Client: The target is pyridoxamine 5-phosphate oxidase from Actinomycetes: MEPYEVTEVLNRPLSRELLARDLTRLAYVAKDGTPRNIPIGFTWNGSQIVMCTAKNAPKLPSLRRNPQVALTIDTEVHPPKLLLVRGRAELDVVDGIPEEYLQMNGSYQMTPEQRTVWEEQVHALYDGMVRIVVTPTWAKLIDFESTMPTAVEELIRRQEERQRG

The starting nanobody, numbered sequentially along its chain, is: QVQLQESGGGLVQPGGSLRLSCAASGDIDSFDLVGWYRQAPGHQRELVAVKARKRPAKYTESVKGRFTISRDNARKMVYLQMNSLKPEDTAVYYCNATRILDYFGRIETYDYWGQGTQVTVSS

Predicted structure:
Amino acid sequence: MEPYEVTEVLNRPLSRELLARDLTRLAYVAKDGTPRNIPIGFTWNGSQIVMCTAKNAPKLPSLRRNPQVALTIDTEVHPPKLLLVRGRAELDVVDGIPEEYLQMNGSYQMTPEQRTVWEEQVHALYDGMVRIVVTPTWAKLIDFESTMPTAVEELIRRQEERQRG
Amino acid sequence: QVQLQESGGGLVQPGGSLRLSCAASGDIDSFDLVGWYRQAPGHQRELVAVKARKRPAKYTESVKGRFTISRDNARKMVYLQMNSLKPEDTAVYYCNATRILDYFGRIETYDYWGQGTQVTVSS
């Protein structure tokens, strides 16, 4: 998939809506070659999907060995709406708390005072984190209200041709 | 259940010292953080000191070098030693203990608060 095609998919209005959420499912390959699939918070910065974790998180050795990942960002609505992303994870060890980590708690029901206390607590718990940074190299937006799978489109076209003949 | 009870507040002259105590009625050793917050009239509650296990305590800038948080798990106590007190330290001081749930990079906190103890610094 060419970079301009990935960029086009990710800039569609529904893609922007899905990328403004704060929870994804991260698929990666463990050391034993078998898949893992976990929920994880994320932030979209306009070009990269950023996830943050503690420096000793068990997933980090696996991601260092095989950085290829897949992500699903979806809604629980019908018809289904979802964004599929593939890319490579780059691991960035940082001091302090990344703003992306604070942002990925975004839809919580906290008052401003509760949020202030929470942020002080996060800074007290961690002196640094690891940013898991994914630059998408492949993306697919699925919206069953506005798009029809290619296979269904081809079946309809063939049926219309037979009726003419 | 955990309940927190502060004591040691009172009236003190500028430059004086107070030691606040916070007694826990449950297993304080199971909490990930302990802390002290304060609230002056017309202001929002603000951090004074917070301490996570195996990490240095953190303090708001205005109290660094003057206040010390400490924790005695055997006695189920949290302390705040306040030295060189100033009128701007006047506030109700609240003890806080917090349990953390780390859910795949998302932190949820479950906070327990005391009822507060008044500290007044006035000549």
């Amino acid at each position: 998939m060419e970079p301009y095609e990935v960029t086009e998919v990710l800039n569609r209005p529904l893609s922007r809506e899905l990328l403004a959420r704060d929870l994804t499912r991260l698929a990666y390959v463990a050391k034993d070659g078998t898949p893992r699939n976990i929920p994880i918070g994320f932030t979209w910065n306009g070009s990269q999907i950023v996830m943050c974790t503690a420096k000793n998180a068990p997933k980090l050795p696996s991601l260092r060995r095989n950085p290829q990942v897949a992500l699903t960002i979806d809604t629980e609505v019908h018809p289904p709406k979802l964004l599929l992303v593939r890319g490579r994870a780059e691991l960035d060890v940082v001091d302090g708390i990344p703003e992306e980590y604070l942002q990925m708690n975004g839809s919580y029901q906290m008052t401003p005072e509760q949020r202030t206390v929470w942020e002080e607590q996060v800074h007290a718990l961690y002196d640094g984190m690891v940013r898991i940074v994914v630059t998408p190299t492949w993306a697919k937006l699925i919206d069953f209200e506005s798009t029809m799978p290619t296979a269904v489109e081809e079946l309809i076209r063939r049926q219309e041709e037979r009726q003419r003949g | 259940q955990v309940q927190l009870q502060e004591s040691g507040g009172g009236l003190v002259q500028p430059g004086g010292s107070l030691r606040l105590s916070c007694a826990a009625s449950g297993d304080i050793d199971s909490f990930d953080l302990v802390g002290w917050y304060r609230q002056a009239p017309g202001h929002q509650r603000e951090l004074v000191a917070v301490k996570a296990r195996k990490r240095p305590a953190k303090y708001t800038e205005s109290v660094k070098g003057r206040f010390t948080i400490s924790r005695d798990n055997a006695r189920k106590m949290v302390y705040l030693q306040m030295n060189s007190l100033k009128p701007e330290d006047t506030a109700v001081y609240y003890c806080n203990a917090t349990r953390i749930l780390d859910y795949f990079g998302r932190i949820e906190t479950y906070d327990y608060w005391g009822q507060g103890t008044q500290v007044t610094v006035s000549s």

Consultant: All structures and binding outcomes here are computed, not measured.

Client: What happens with arginine 55 to tyrosine in CDR2, together with aspartate 102 to tyrosine in CDR3?

Consultant: Predicted binding is much weaker, and no reliable pose emerges. Arg55 originally forms a salt bridge with the target's Asp127 and a hydrogen bond to its Ala124 backbone, while Asp102 hydrogen bonds to the target's Tyr126. Either replacement could be responsible. The starting sequence remains the working design.

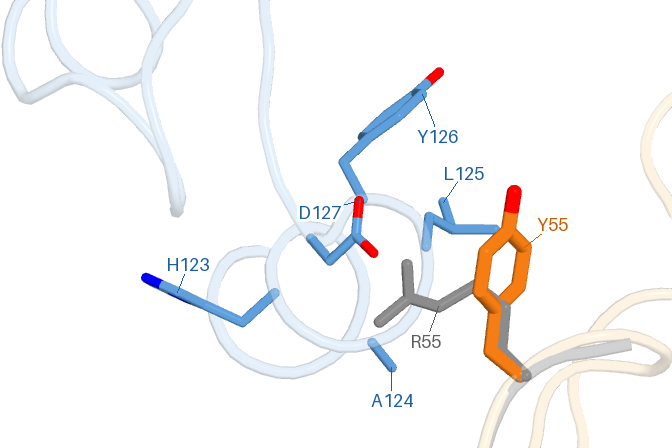
Arginine 55 to tyrosine, overlaid on the earlier pose near target Ala124 and Asp127, with the old side chain gray, the new one orange and target residues blue. Dashes in these pictures mark polar contacts in a single prediction; the description keeps to bonds found in a majority of the models.

Client: What about phenylalanine 104 to alanine in CDR3?

Consultant: That gives stronger predicted binding and enters the working design. Phe104 lies against the target's Ile38 and Pro39. Alanine instead touches Pro39 and Ile40, and its backbone hydrogen bonds to that of the target's Gly41. Removing the ring probably lets the loop settle against this strand.

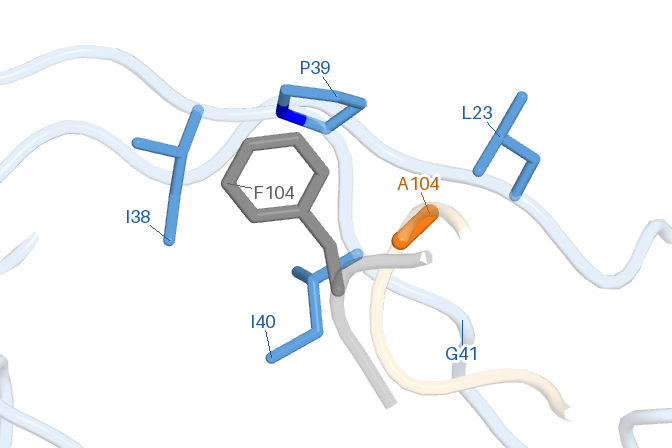
Phenylalanine 104 to alanine, with target Ile38, Pro39, Ile40 and Gly41.

Client: And leucine 33 to isoleucine in CDR1?

Consultant: Predicted binding weakens, so leucine stays. Both side chains touch Gln121 and Leu125 on a target helix, but the nanobody's Arg55 now stops resting against the target's Leu125 and Tyr126. Isoleucine branches closer to the backbone, which may disturb the fit nearby.

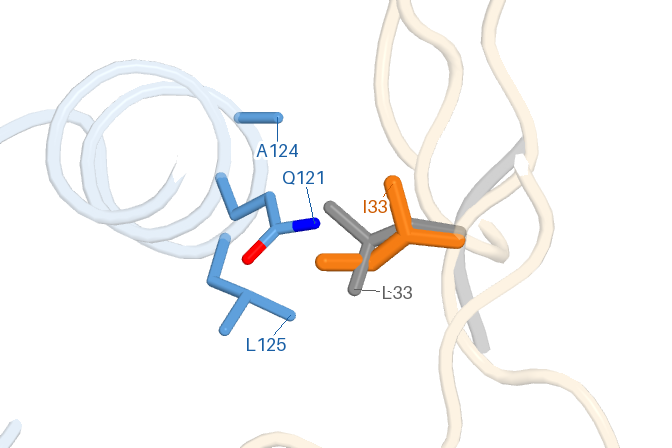
Leucine 33 to isoleucine, with target Gln121, Ala124 and Leu125.

Client: How does glutamate 108 to proline fare with aspartate 111 to asparagine, both in CDR3?

Consultant: The pair is predicted to bind more weakly and is dropped. Position 108 still touches the target's Tyr108, and position 111 still hydrogen bonds to its Gln121. However, the nanobody's Ile107 loses its backbone bond to the target's Tyr101. Proline might constrain the loop, though its effect is not isolated.

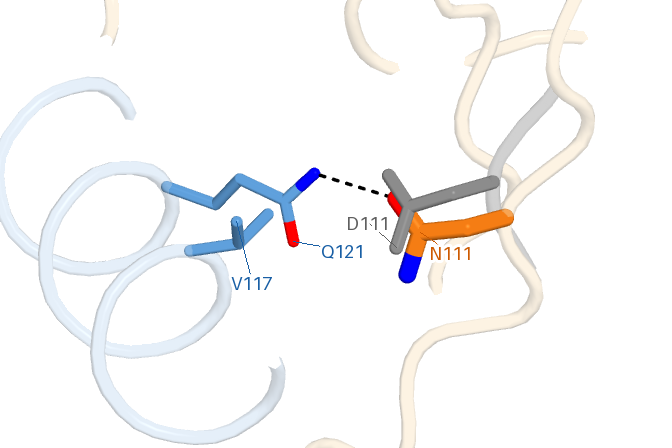
Aspartate 111 to asparagine, with target Val117 and Gln121.

Client: What does leucine 33 to alanine do?

Consultant: It makes predicted binding much weaker, with no dependable pose. A methyl group presumably cannot reach across the target's Gln121 and Leu125 as leucine does. The working design keeps Leu33.

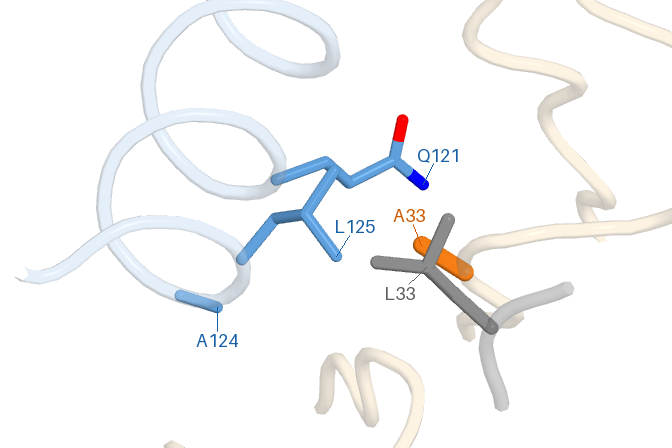
Leucine 33 to alanine, with target Gln121, Ala124 and Leu125.

Client: Suppose the step combines leucine 33 to threonine and glutamate 108 to methionine.

Consultant: Predicted binding is far weaker, and the placement is again uncertain. Threonine offers the target's Leu125 a shorter, more polar partner, while methionine removes the charge beside its Tyr108. The earlier steps make position 33 a plausible cause, without proving it. Neither replacement is kept.

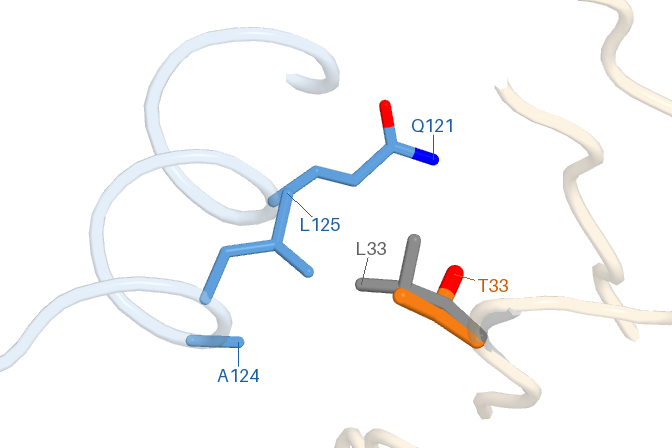
Leucine 33 to threonine, overlaid on the earlier pose beside target Gln121, Ala124 and Leu125.

Client: What about asparagine 96 to histidine with glycine 105 to serine in CDR3?

Consultant: Predicted binding is essentially unchanged, so the working design stands. His96 touches the target's Gln121 without the hydrogen bond Asn96 makes. The nanobody's Asp111 also loses its bond to Gln121, but framework Tyr37 gains one. Ser105 trades glycine's backbone bond to the target's Tyr101 for contact with Ile40 and Thr53. These gains and losses may cancel.

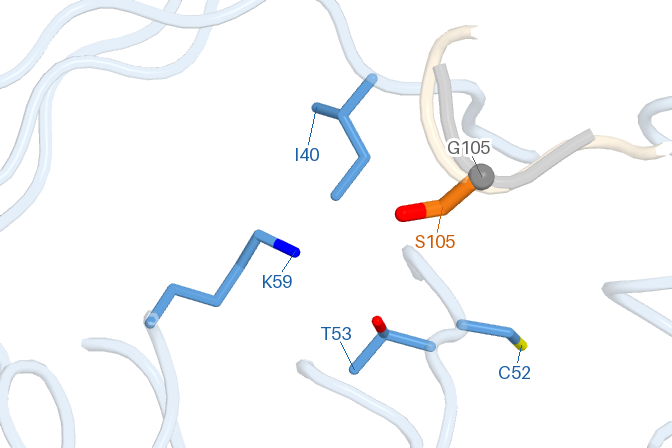
Glycine 105 to serine, with target Ile40, Cys52, Thr53 and Lys59.

Client: And aspartate 102 to arginine with tyrosine 103 to phenylalanine?

Consultant: Much weaker predicted binding follows, in a different pose, and both are discarded. In the working design, Asp102 only grazes the target's Tyr126, and Tyr103 rests on its Pro39. Arg102 now meets the target's Leu125, while Phe103 finds no consistent partner. The charge reversal or the missing hydroxyl could be unsettling CDR3.

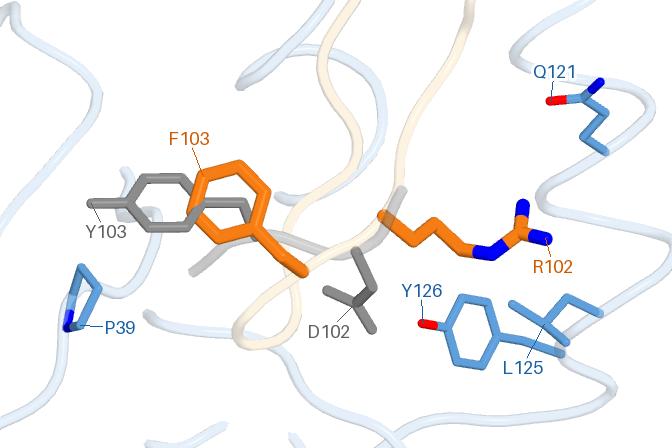
Aspartate 102 to arginine and tyrosine 103 to phenylalanine, with target Pro39, Leu125 and Tyr126.

Client: What happens with aspartate 102 to proline alone?

Consultant: The prediction is for far weaker binding, so aspartate stays. The pose changes, with Pro102 touching the target's Gln121 and making a backbone hydrogen bond to its Tyr126. Since Asp102 has so little direct contact, it may matter by supporting the loop's shape, which would also fit the steps containing tyrosine or arginine here.

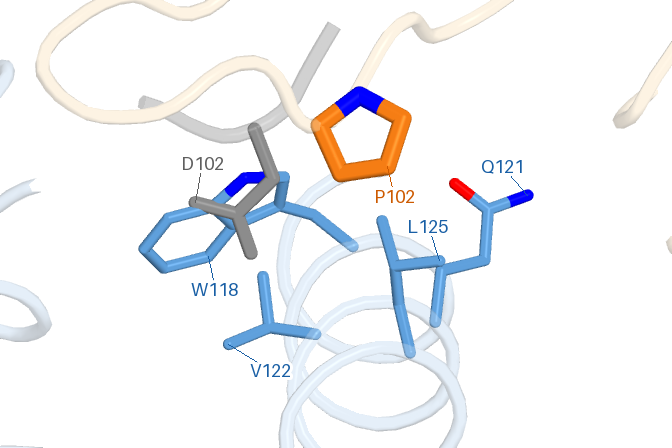
Aspartate 102 to proline, with the old binder overlaid on the new pose near target Trp118, Gln121 and Leu125.

Client: How about asparagine 96 to glutamine plus isoleucine 107 to histidine?

Consultant: Together they make predicted binding much weaker and are set aside. Gln96 preserves the hydrogen bond to the target's Gln121. Ile107 bonds through its backbone to the target's Tyr101 and Trp118; histidine still bonds to both and adds Asn105. Elsewhere, the nanobody's Ala104 loses contact with the target's Ile40. A polar ring may suit the hydrophobic surroundings of Trp118 and Val122 poorly, but the contacts do not explain so large a drop.

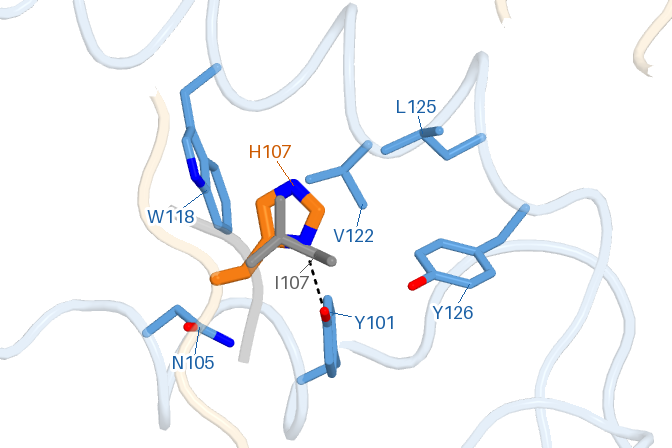
Isoleucine 107 to histidine, with target Tyr101, Asn105, Trp118 and Val122.

Client: What comes of arginine 55 to glutamine with lysine 58 to arginine in CDR2?

Consultant: Predicted binding holds about level, and the working design is unchanged. Gln55 only brushes the target, giving up the Asp127 salt bridge and the bonds to the backbone of Ala124 and Leu125. Arg58 keeps lysine's contact with the target's Ala124 and adds His123. Either Arg58 compensates, or Arg55 contributes less than its contacts suggest.

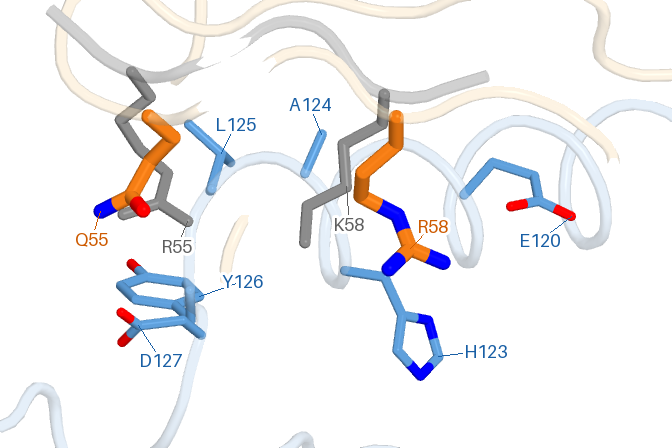
Arginine 55 to glutamine and lysine 58 to arginine, with target His123, Ala124, Leu125 and Asp127.

Client: And tyrosine 103 to aspartate with arginine 106 to lysine in CDR3?

Consultant: Weaker binding is predicted, so neither carries forward. Asp103 loses tyrosine's contact with the target's Pro39. Lys106 retains arginine's salt bridge to the target's Asp22, but the neighboring Ile107 loses its backbone bond to the target's Trp118. Keeping the positive charge is apparently not enough to preserve this pair's contribution.

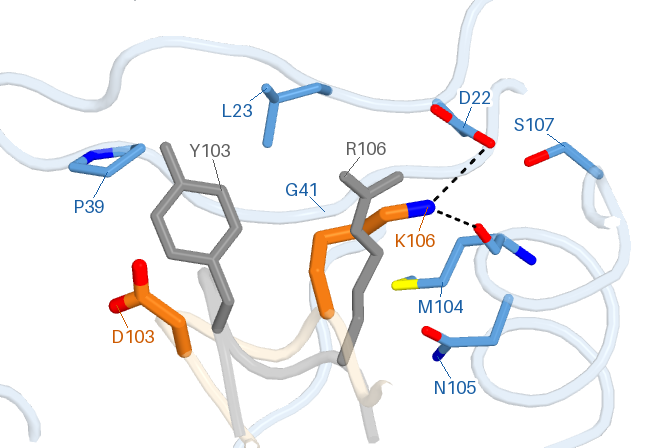
Arginine 106 to lysine and tyrosine 103 to aspartate, with target Asp22, Pro39, Gly41 and Met104.

Client: What about threonine 109 to tyrosine in CDR3?

Consultant: Predicted binding becomes much weaker, without a trustworthy pose. Thr109 sits against the target's Trp118, where there is probably too little room for another aromatic ring. Threonine stays.

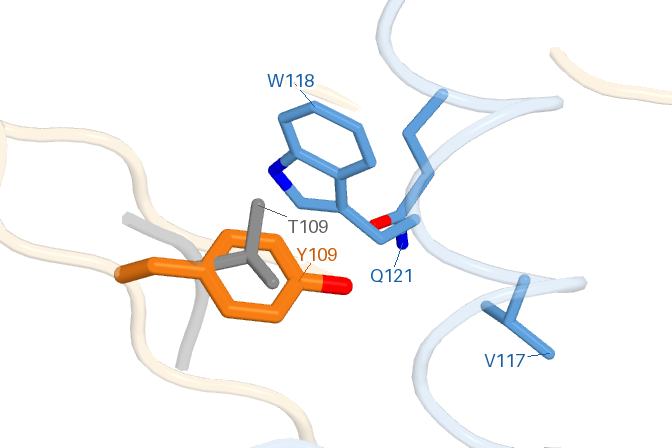
Threonine 109 to tyrosine, overlaid on the earlier pose near target Val117, Trp118 and Gln121.

Client: How does leucine 33 to asparagine fare?

Consultant: It is predicted to bind far more weakly and is not kept. Asn33 touches the target's Gln121 but loses Leu125, and the nanobody's Arg55 loses its bond to the Leu125 backbone. Taken with isoleucine, alanine and threonine, this suggests the site needs both leucine's hydrophobicity and its shape.

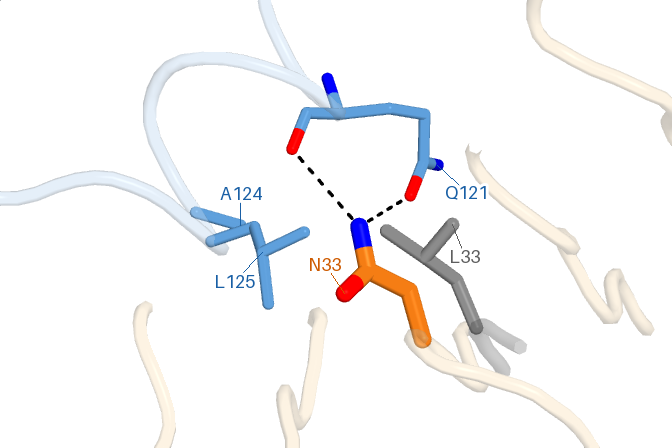
Leucine 33 to asparagine, with target Gln121, Ala124 and Leu125.

Client: What if arginine 55 to tyrosine comes with lysine 58 to aspartate?

Consultant: Predicted binding is weaker, and the working design stays as it is. The nanobody adopts another pose, in which Tyr55 hydrogen bonds to the target's Glu120 instead of reaching Asp127, and Asp58 has no lasting contact. Removing both positive charges may suit this acidic stretch poorly, although the individual effects are unresolved.

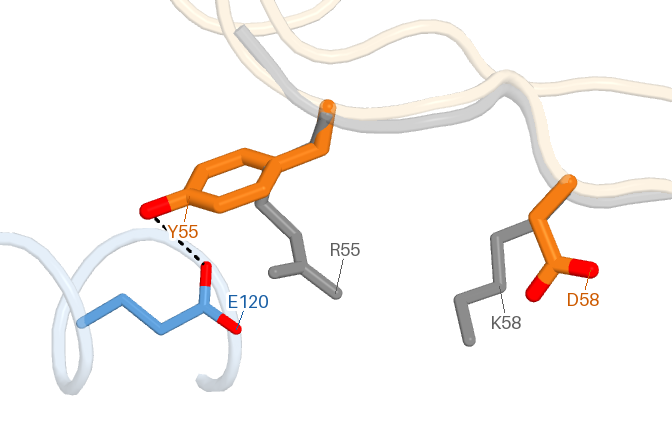
Arginine 55 to tyrosine and lysine 58 to aspartate, with the old binder overlaid on the new pose near target Glu120.

Client: And lysine 58 to arginine with glycine 105 to aspartate?

Consultant: Predicted binding is stronger, and both join the working design. Arg58 again extends its contact from the target's Ala124 to His123. In place of glycine's backbone bond to the target's Tyr101, Asp105 touches Ile40, hydrogen bonds to Thr53 and forms a salt bridge with Lys59. Serine reaches this patch without those polar bonds, so the carboxylate is an appealing explanation, but neither replacement appears alone.

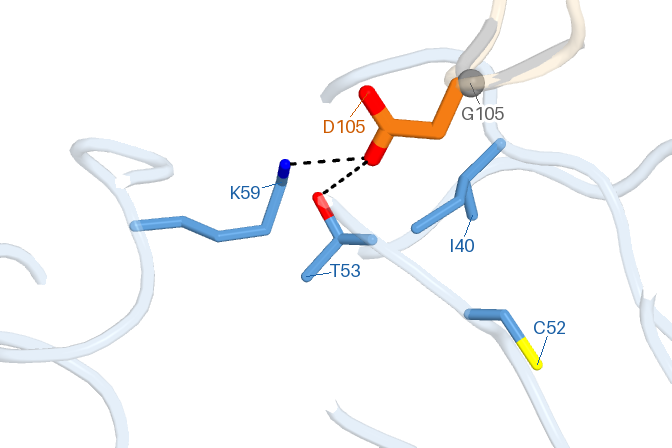
Glycine 105 to aspartate, with target Ile40, Cys52, Thr53 and Lys59.

Client: Which design is best overall?

Consultant: The one carrying Arg58, Ala104 and Asp105. Its predicted binding is much stronger than that of the start, and its interface is modelled with confidence.

Its sequence is: QVQLQESGGGLVQPGGSLRLSCAASGDIDSFDLVGWYRQAPGHQRELVAVKARKRPARYTESVKGRFTISRDNARKMVYLQMNSLKPEDTAVYYCNATRILDYADRIETYDYWGQGTQVTVSS

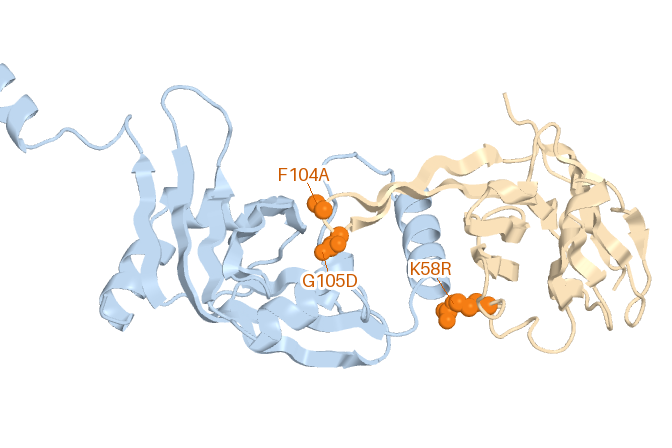
The whole final complex, with the target pale blue, the nanobody pale orange and the side chains that differ from the start as orange spheres.

Client: What does this target want from a binder?

Consultant: The predictions favor a close fit along the target helix from Val117 to Leu125. On the nanobody, that means leucine at 33, a compact threonine at 109 against the target's Trp118, and hydrogen bonds from Thr98 and Asp111 to its Gln121. The best design also places Arg58 against the target's His123 and Ala124, and Arg55 by its Asp127, though that salt bridge may be dispensable.

In CDR3, they favor a small residue at 104, whose backbone can meet the target's Gly41, and retaining Asp102. With less certainty, because the evidence comes from paired replacements, they favor Tyr103 on the target's Pro39, an acidic residue at 105 facing its Lys59, Arg106 facing its Asp22, and hydrophobic Ile107 by its Trp118.

They argue against smaller, polar or differently branched side chains at 33, proline at 102, and the bulky rings tried at 104 and 109.